Shaping a minibinder against a Lysobacter recombinase

An isoleucine on one of the target's strands offers a partner two things at once: a backbone available for hydrogen bonding and a nonpolar side chain to lean on. It belongs to a recombinase family protein from Lysobacter, possibly just one domain of it, and our binder is a minibinder of 85 residues. Every structure and every verdict on binding here is a prediction about the interface, and none has been tested by experiment.

Here is the target: MTTPLRIAVYCQTSVASPDHITVQRVTLVETLNQCCDVTPILSIYIDDGYCAHSQNRPGLQRLLQAAEARQIDCIAVLGRQHLSAKACDYEELMRVLEQKYRVSIMECEQAPVRIVRGAA

And here is the starting binder: MSEEARKAFKKRLEILLRRGKRQMKEKKSKEEIEEFLDKREKKAEEQKKNIKFDGDDDDDDPRFLKILAMVVKIIIEKLREFLKQ

This is the structural model for those sequences.
Amino acid sequence: MTTPLRIAVYCQTSVASPDHITVQRVTLVETLNQCCDVTPILSIYIDDGYCAHSQNRPGLQRLLQAAEARQIDCIAVLGRQHLSAKACDYEELMRVLEQKYRVSIMECEQAPVRIVRGAA
Amino acid sequence: MSEEARKAFKKRLEILLRRGKRQMKEKKSKEEIEEFLDKREKKAEEQKKNIKFDGDDDDDDPRFLKILAMVVKIIIEKLREFLKQ
């Protein structure tokens, strides 16, 4: 018997657009329904109109607090660009999430969905 | 919904449909395909119960749930039509 994954769904736009956030939310939820055998438990975090390199991203801050509290197993984004503007910042975030919090990242724009772990 | 968002949504819907068609083709019999589609409908209903909104939700976002339900319905209908061809 497999327990459901606890997945933090993260939606972000650099220019505020509730309609584009809705597109991201729907796309991510349906993608996860397509690829997860056991229906996951989803928690949705949103940063509408915050650049991906901004220090003030309140949705991401709350997501990271949930990761620290061991409340999530995975973060689902359409692509890495929503979490970080630069590859080096993404690599650092990914390392901290895996090593410190044991959280994986799902890049859902990829076909098939790419699960990113802190590789060996 | 803005015209830019509608175009983005249409593009995303095509991707989701393409993924569903691929998953169907991976099944080895018509019975397995029908079970796959029935399972997708069941999972969609279950998912509605398992979504949690964090912080200050976007005005009880019933619009999101309505759109999600519509997308799931469209995808499943299109996959069943594809099966009958």

That isoleucine is the target's Ile44. The binder lays a short strand against it and Leu42, while its first and third helices lie along a target helix carrying Val23, Arg25, Val26 and Glu30. Its second helix reaches the loop around the target's Thr39. Every swap is in the binder, and each trial is compared with the reference, the best design so far.

We begin with A8M, which scores about level with the starting design. The alanine in the first helix only grazes the target's Val23, whereas methionine rests against both Val23 and His20. The extra reach brings no net gain, and the binder's Arg19 gives up its hydrogen bond to the target's Glu109 backbone.

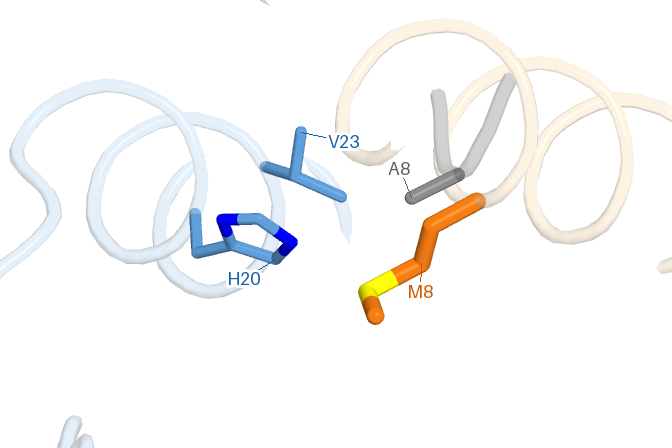
The A8M swap beside target His20 and Val23, with the old side chain in gray, the new one in orange and target residues in blue. In every panel, a dashed line is a polar contact in that particular model; the text follows the consensus of the predictions, so the two can differ.

The second trial combines A8Q, R19P, N50T and G55P, and scores far below the reference. No reliable binding pose emerges. The binder's Arg19 had hydrogen-bonded to the target's Thr31 and the backbone from Cys108 to Gln110. Proline cannot supply those bonds and tends to break helices, so it is a plausible culprit, though the swaps are not tested separately.

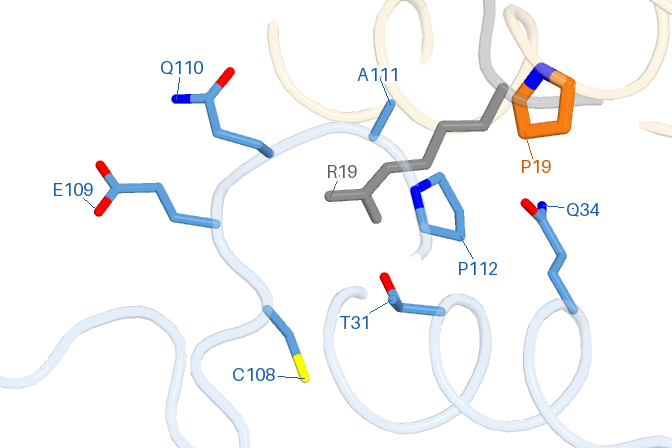
R19P with target Thr31, Gln34 and Cys108 through Pro112.

With G20A, I51M, R63D and I75V together, predicted affinity is essentially unchanged. On the binder's strand, methionine keeps the target's Ile44 and trades Leu42 for Val29. Ala20 still only brushes the target's Gln34, while Asp63 and Val75 make no lasting contact. Gains and losses may cancel, and the reference stands.

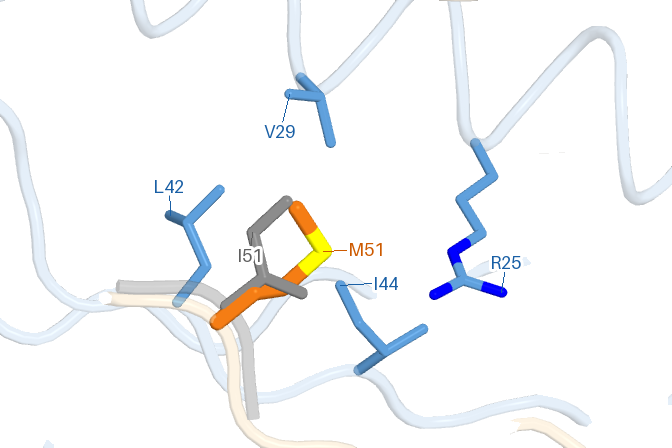
I51M among target Arg25, Val29, Leu42 and Ile44.

Next comes F9L, and the modelled interface improves. Phenylalanine in the first helix lay against the target's Val23 and Val26; leucine keeps only Val23, while the binder's Phe64 now reaches the target's Val29. Perhaps the smaller side chain lets the neighboring helices settle more comfortably. This design becomes the reference.

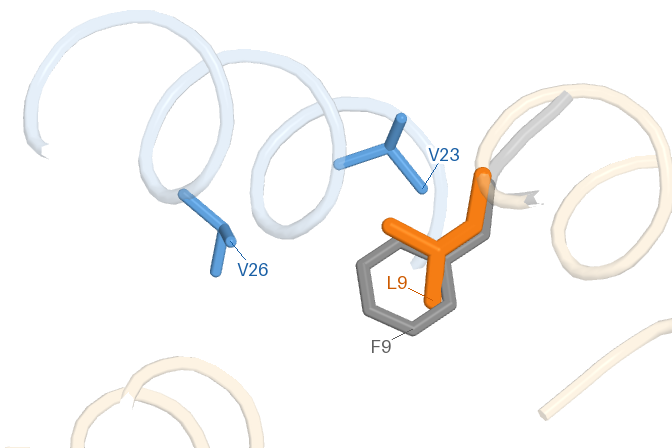
F9L next to target Val23 and Val26.

D61N, in the third helix, is favored by the calculation. Aspartate formed a salt bridge with the target's Arg25, and asparagine makes a hydrogen bond to it instead. The contacts alone do not explain the gain, though a neutral amide might relieve repulsion within the binder's run of aspartates. Asn61 joins Leu9 in the reference.

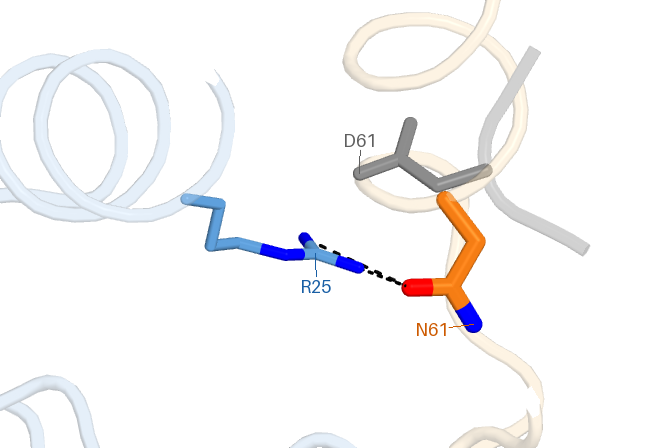
D61N facing target Arg25.

Now take M1H, R40D, I51V and F64M: the modelled interface deteriorates sharply, leaving no dependable pose. The binder's Arg40 had paired with the target's Glu30, which an aspartate could repel. Its Ile51 and Phe64 both covered the target's Ile44, so trimming one and removing the other's ring may also hurt. We cannot apportion the blame.

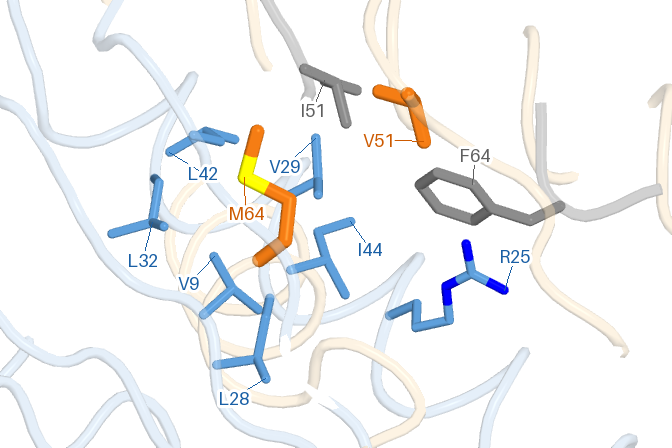
F64M and I51V, overlaid on the earlier design's pose, near target Arg25, Val29, Leu42 and Ile44.

The set Q23L, R40D, I51A and I75T is strongly disfavored. Again the calculation cannot place the binder with confidence. Leucine cannot make the side-chain hydrogen bond that the binder's Gln23 offered the target's Gln34 backbone, and alanine and threonine shrink side chains that lay on the target's Leu42, Ile44 and Glu30. R40D recurs, but with too much company to be judged.

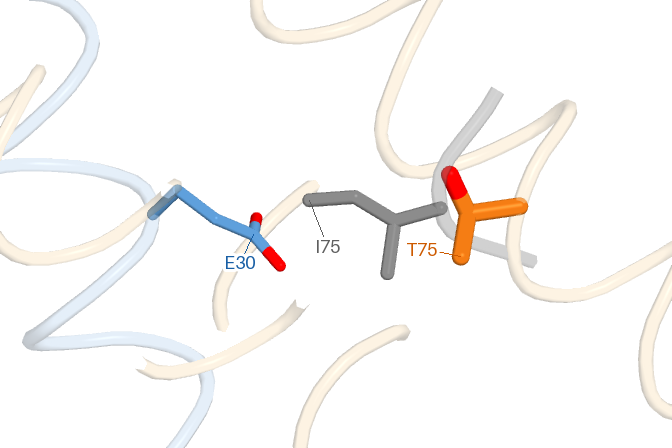
I75T, overlaid on the earlier design's pose, beside target Glu30.

G20Q on its own leaves the design about where it was. Glycine in the first helix scarcely met the target's Gln34, and glutamine now lies against it. Filling that space appears harmless but insufficient, and the reference stays.

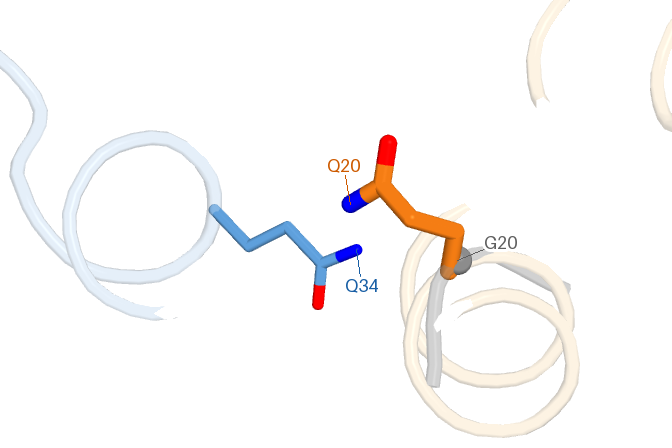
G20Q alongside target Gln34.

For K43R, predicted affinity holds roughly steady. Lysine in the second helix already hydrogen-bonds to the backbone of the target's Asn33 and Cys36. Arginine extends those bonds to the Asp37 backbone and to Thr39. The richer network earns nothing, perhaps because water satisfies these groups about as well, and lysine remains.

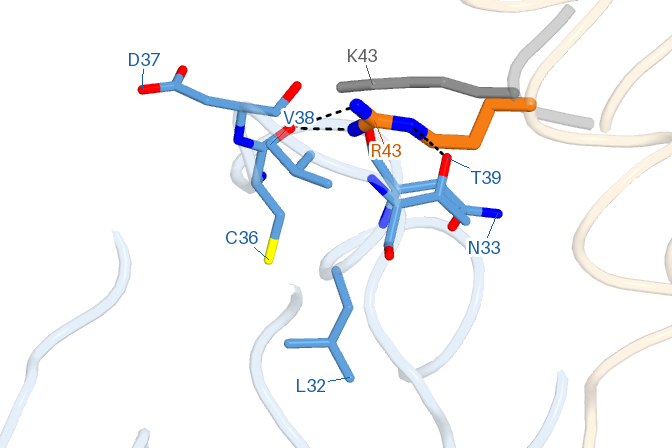
K43R with target Asn33, Cys36, Asp37 and Thr39.

The combination of G20Q, R40Q, K52H and G55N scores above the reference. Gln20 again rests on the target's Gln34, while Gln40 surrenders the salt bridge to the target's Glu30. His52 keeps the backbone pairing with the target's Leu42 and Ile44 but lets go of Ser43, and Asn55 has no regular partner. These contacts do not account for the gain. G20Q made no clear difference alone, so the other swaps or their combination presumably matter. All four enter the reference.

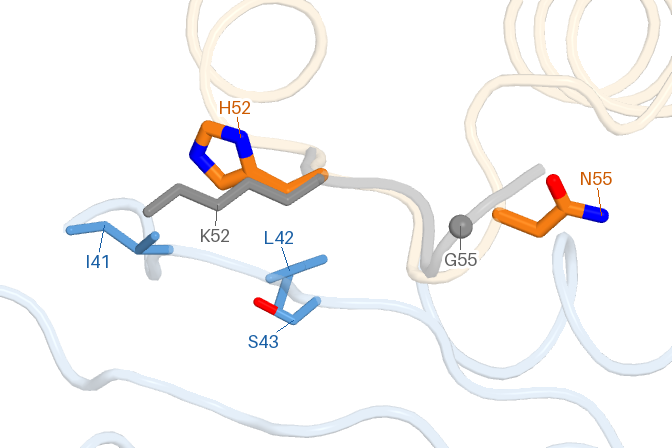
K52H and G55N with target Ile41, Leu42 and Ser43.

With R12A, R19W, K43P and I51Q, predicted affinity is far lower. No convincing pose is found. The binder loses both arginines that held the target's loop around Glu109, takes a proline into its second helix, and puts a polar amide where isoleucine met the target's Leu42 and Ile44. Any of these could be damaging.

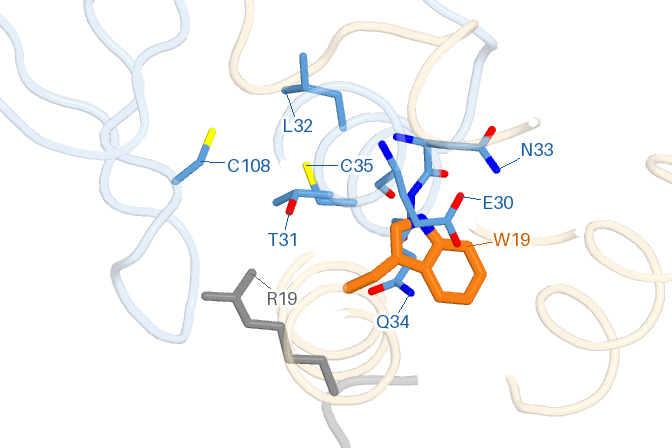
R19W, overlaid on the earlier design's pose, near target Glu30 through Cys35 and Cys108.

R12K scores much the same as the reference. Like arginine, lysine lies along the target's Thr27 and forms a salt bridge with Glu109, though it packs less against that glutamate. A long, positive side chain seems sufficient here, and Arg12 stays.

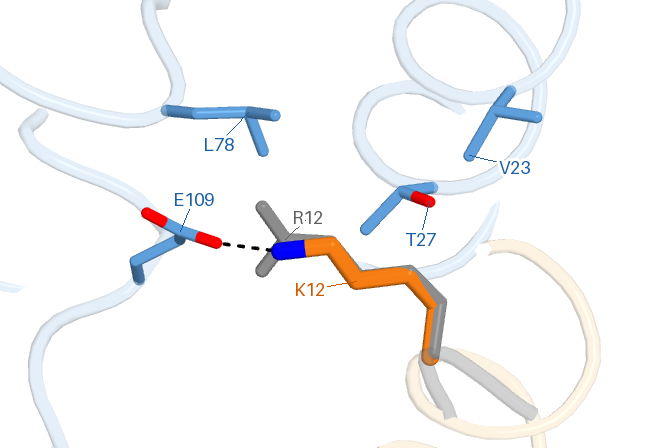
R12K near target Val23, Thr27, Leu78 and Glu109.

The calculation is largely indifferent to H52F. Phenylalanine adds a contact with the target's Ile41 and preserves the backbone bonds to Leu42 and Ile44. Lysine, histidine and phenylalanine all make those bonds, suggesting that this position works mainly through its main chain. We keep histidine.

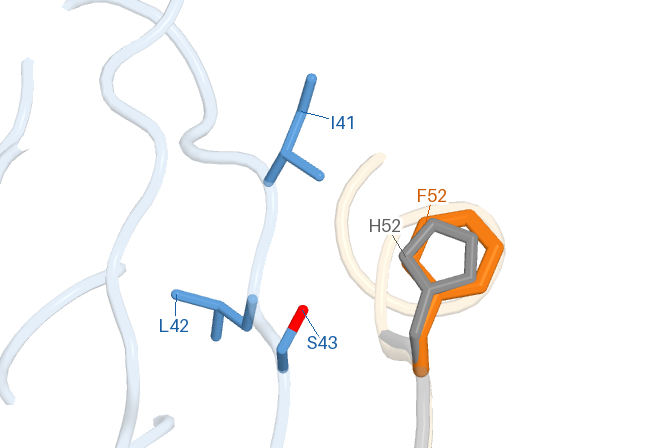
H52F beside target Ile41, Leu42 and Ser43.

E46R reverses a charge in the second helix, with little change in the modelled interface's quality. Glutamate both touched and hydrogen-bonded to the target's Thr39; arginine only touches it. That bond looks dispensable, but the swap offers no advantage and is dropped.

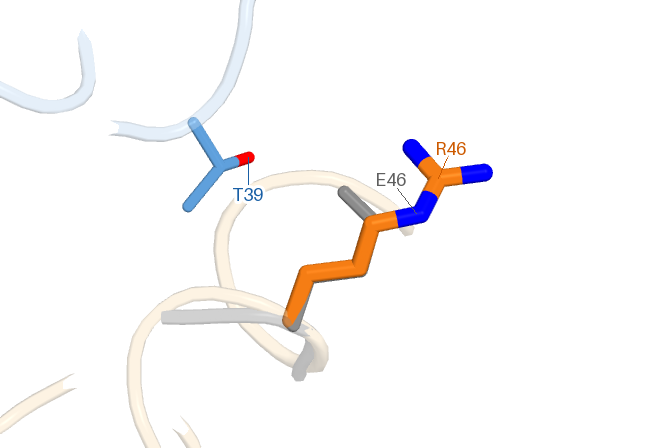
E46R next to target Thr39.

A8M returns on the current reference and again scores about level. Alanine just skims the target's His20 and Val23, while methionine settles on Val23. In both backgrounds, then, added bulk at this edge goes unrewarded.

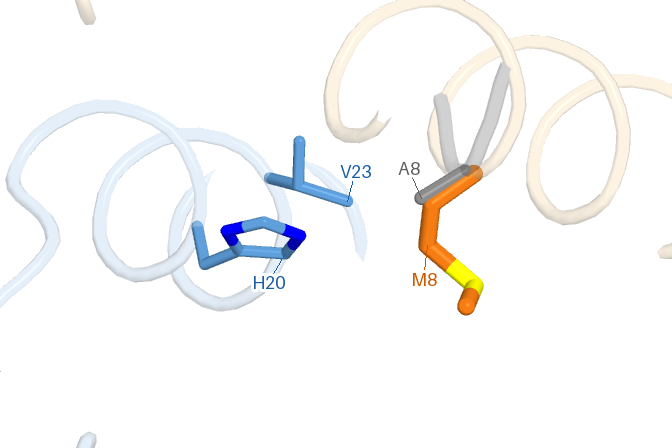
A8M with target His20 and Val23.

With F64L, the modelled interface deteriorates. Phenylalanine in the third helix spans the target's Arg25, Val26, Val29 and Ile44, bridging helix and strand. Leucine retains only Arg25 and Val26, and the binder's Leu68 also loses its hold on Val26. Being nonpolar is apparently not enough; the ring's breadth seems to matter, and Phe64 stays.

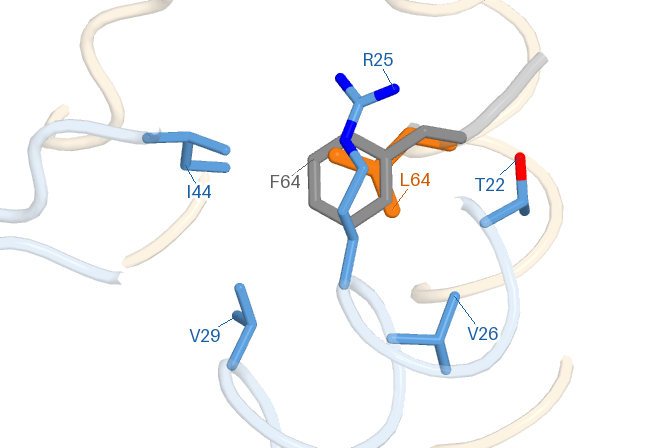
F64L among target Thr22, Arg25, Val26, Val29 and Ile44.

I75K produces no real shift in predicted affinity. Isoleucine in the third helix leaned on the target's Glu30, and lysine does so too while adding a salt bridge. The cost of stripping water from the charges may offset their attraction, and the reference is unchanged.

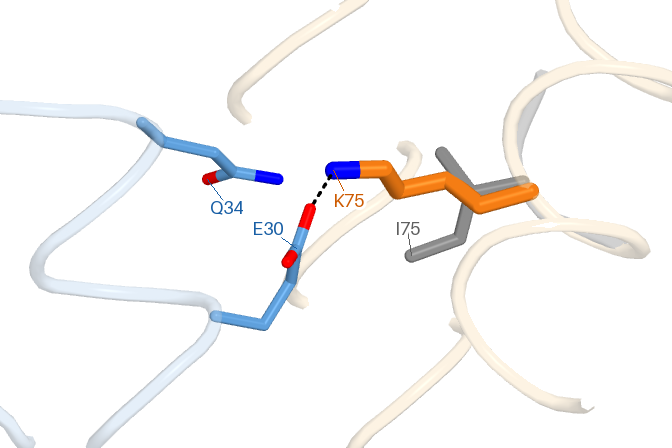
I75K near target Glu30 and Gln34.

Together, M1K, E4M, D54I and V71Q score far below the reference. Ile54 keeps the backbone bond to the target's Ile44 and packs against Ser43 and Tyr45, but loses aspartate's salt bridge to Arg62. Gln71 puts a polar group on the target's Val26, Lys1 loosens its contact with the target's Asp19, and Met4 stays marginal. Hydrogen bonds from the binder's Arg19 and Gln23 to the target's Glu109 and Gln34 also vanish. The damage may well be shared.

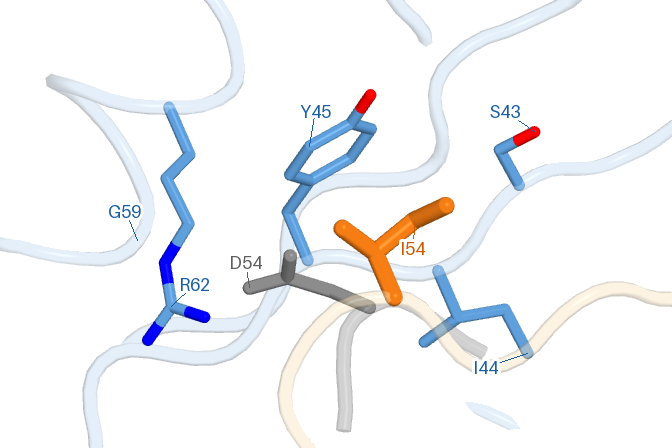
D54I with target Ser43, Ile44, Tyr45, Gly59 and Arg62.

D60N comes out about even with the reference. Both aspartate and asparagine merely graze the target's Pro18 and Arg25, and the swap is not kept. The same change helped at position 61, so that benefit seems tied to its location rather than to simply removing a charge.

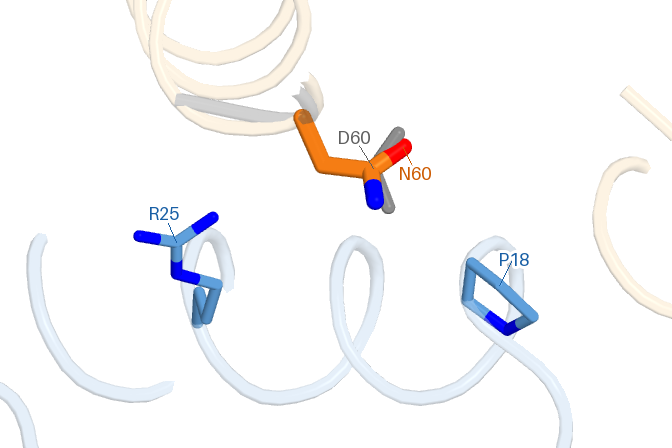
D60N near target Pro18 and Arg25.

The best design overall therefore comes from the tenth trial and carries F9L, G20Q, R40Q, K52H, G55N and D61N. It scores far above the start, with a confidently predicted interface.

Here is its sequence: MSEEARKALKKRLEILLRRQKRQMKEKKSKEEIEEFLDKQEKKAEEQKKNIHFDNDDDDDNPRFLKILAMVVKIIIEKLREFLKQ

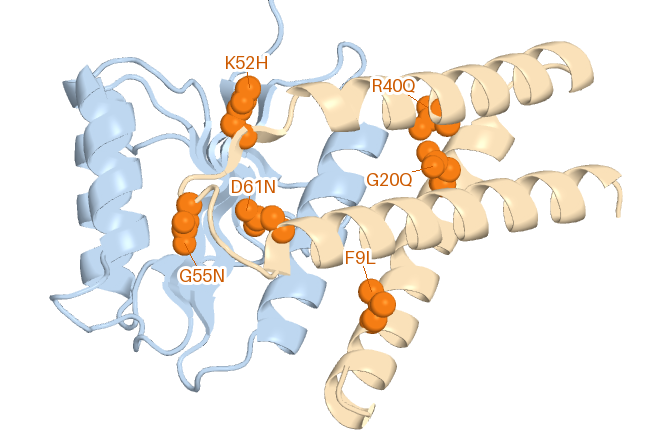
The final complex, with the target in pale blue, the binder in pale orange and side chains that differ from the start as orange spheres.

So what does this target want? The predictions favor nonpolar cover over its Val26, Val29, Leu42 and Ile44, supplied by the binder's Ile51, Phe53, Phe64, Ile67, Leu68 and Val71. The clearest case is the broad ring at 64, while at position 9 leucine is preferred to phenylalanine. Backbone pairing through binder positions 50, 52 and 54 holds the target's strand, with considerable side-chain freedom at 52.

Around that center, the favored design has a neutral amide at 61 for the target's Arg25, a positive side chain at 12 for Glu109, and hydrogen-bond donors at 19, 23 and 43 for the target's backbone. An aspartate at 54 meets the target's Arg62, although its value is never isolated.

The calculation disfavors shrinking Phe64 to leucine. More tentatively, since the evidence comes from combined swaps, it argues against prolines in the helices, replacing Arg19, an acid at 40, and smaller or polar residues at 51 or a polar one at 71. Extra contacts at the edges, even a new salt bridge, do not by themselves raise predicted affinity in these trials.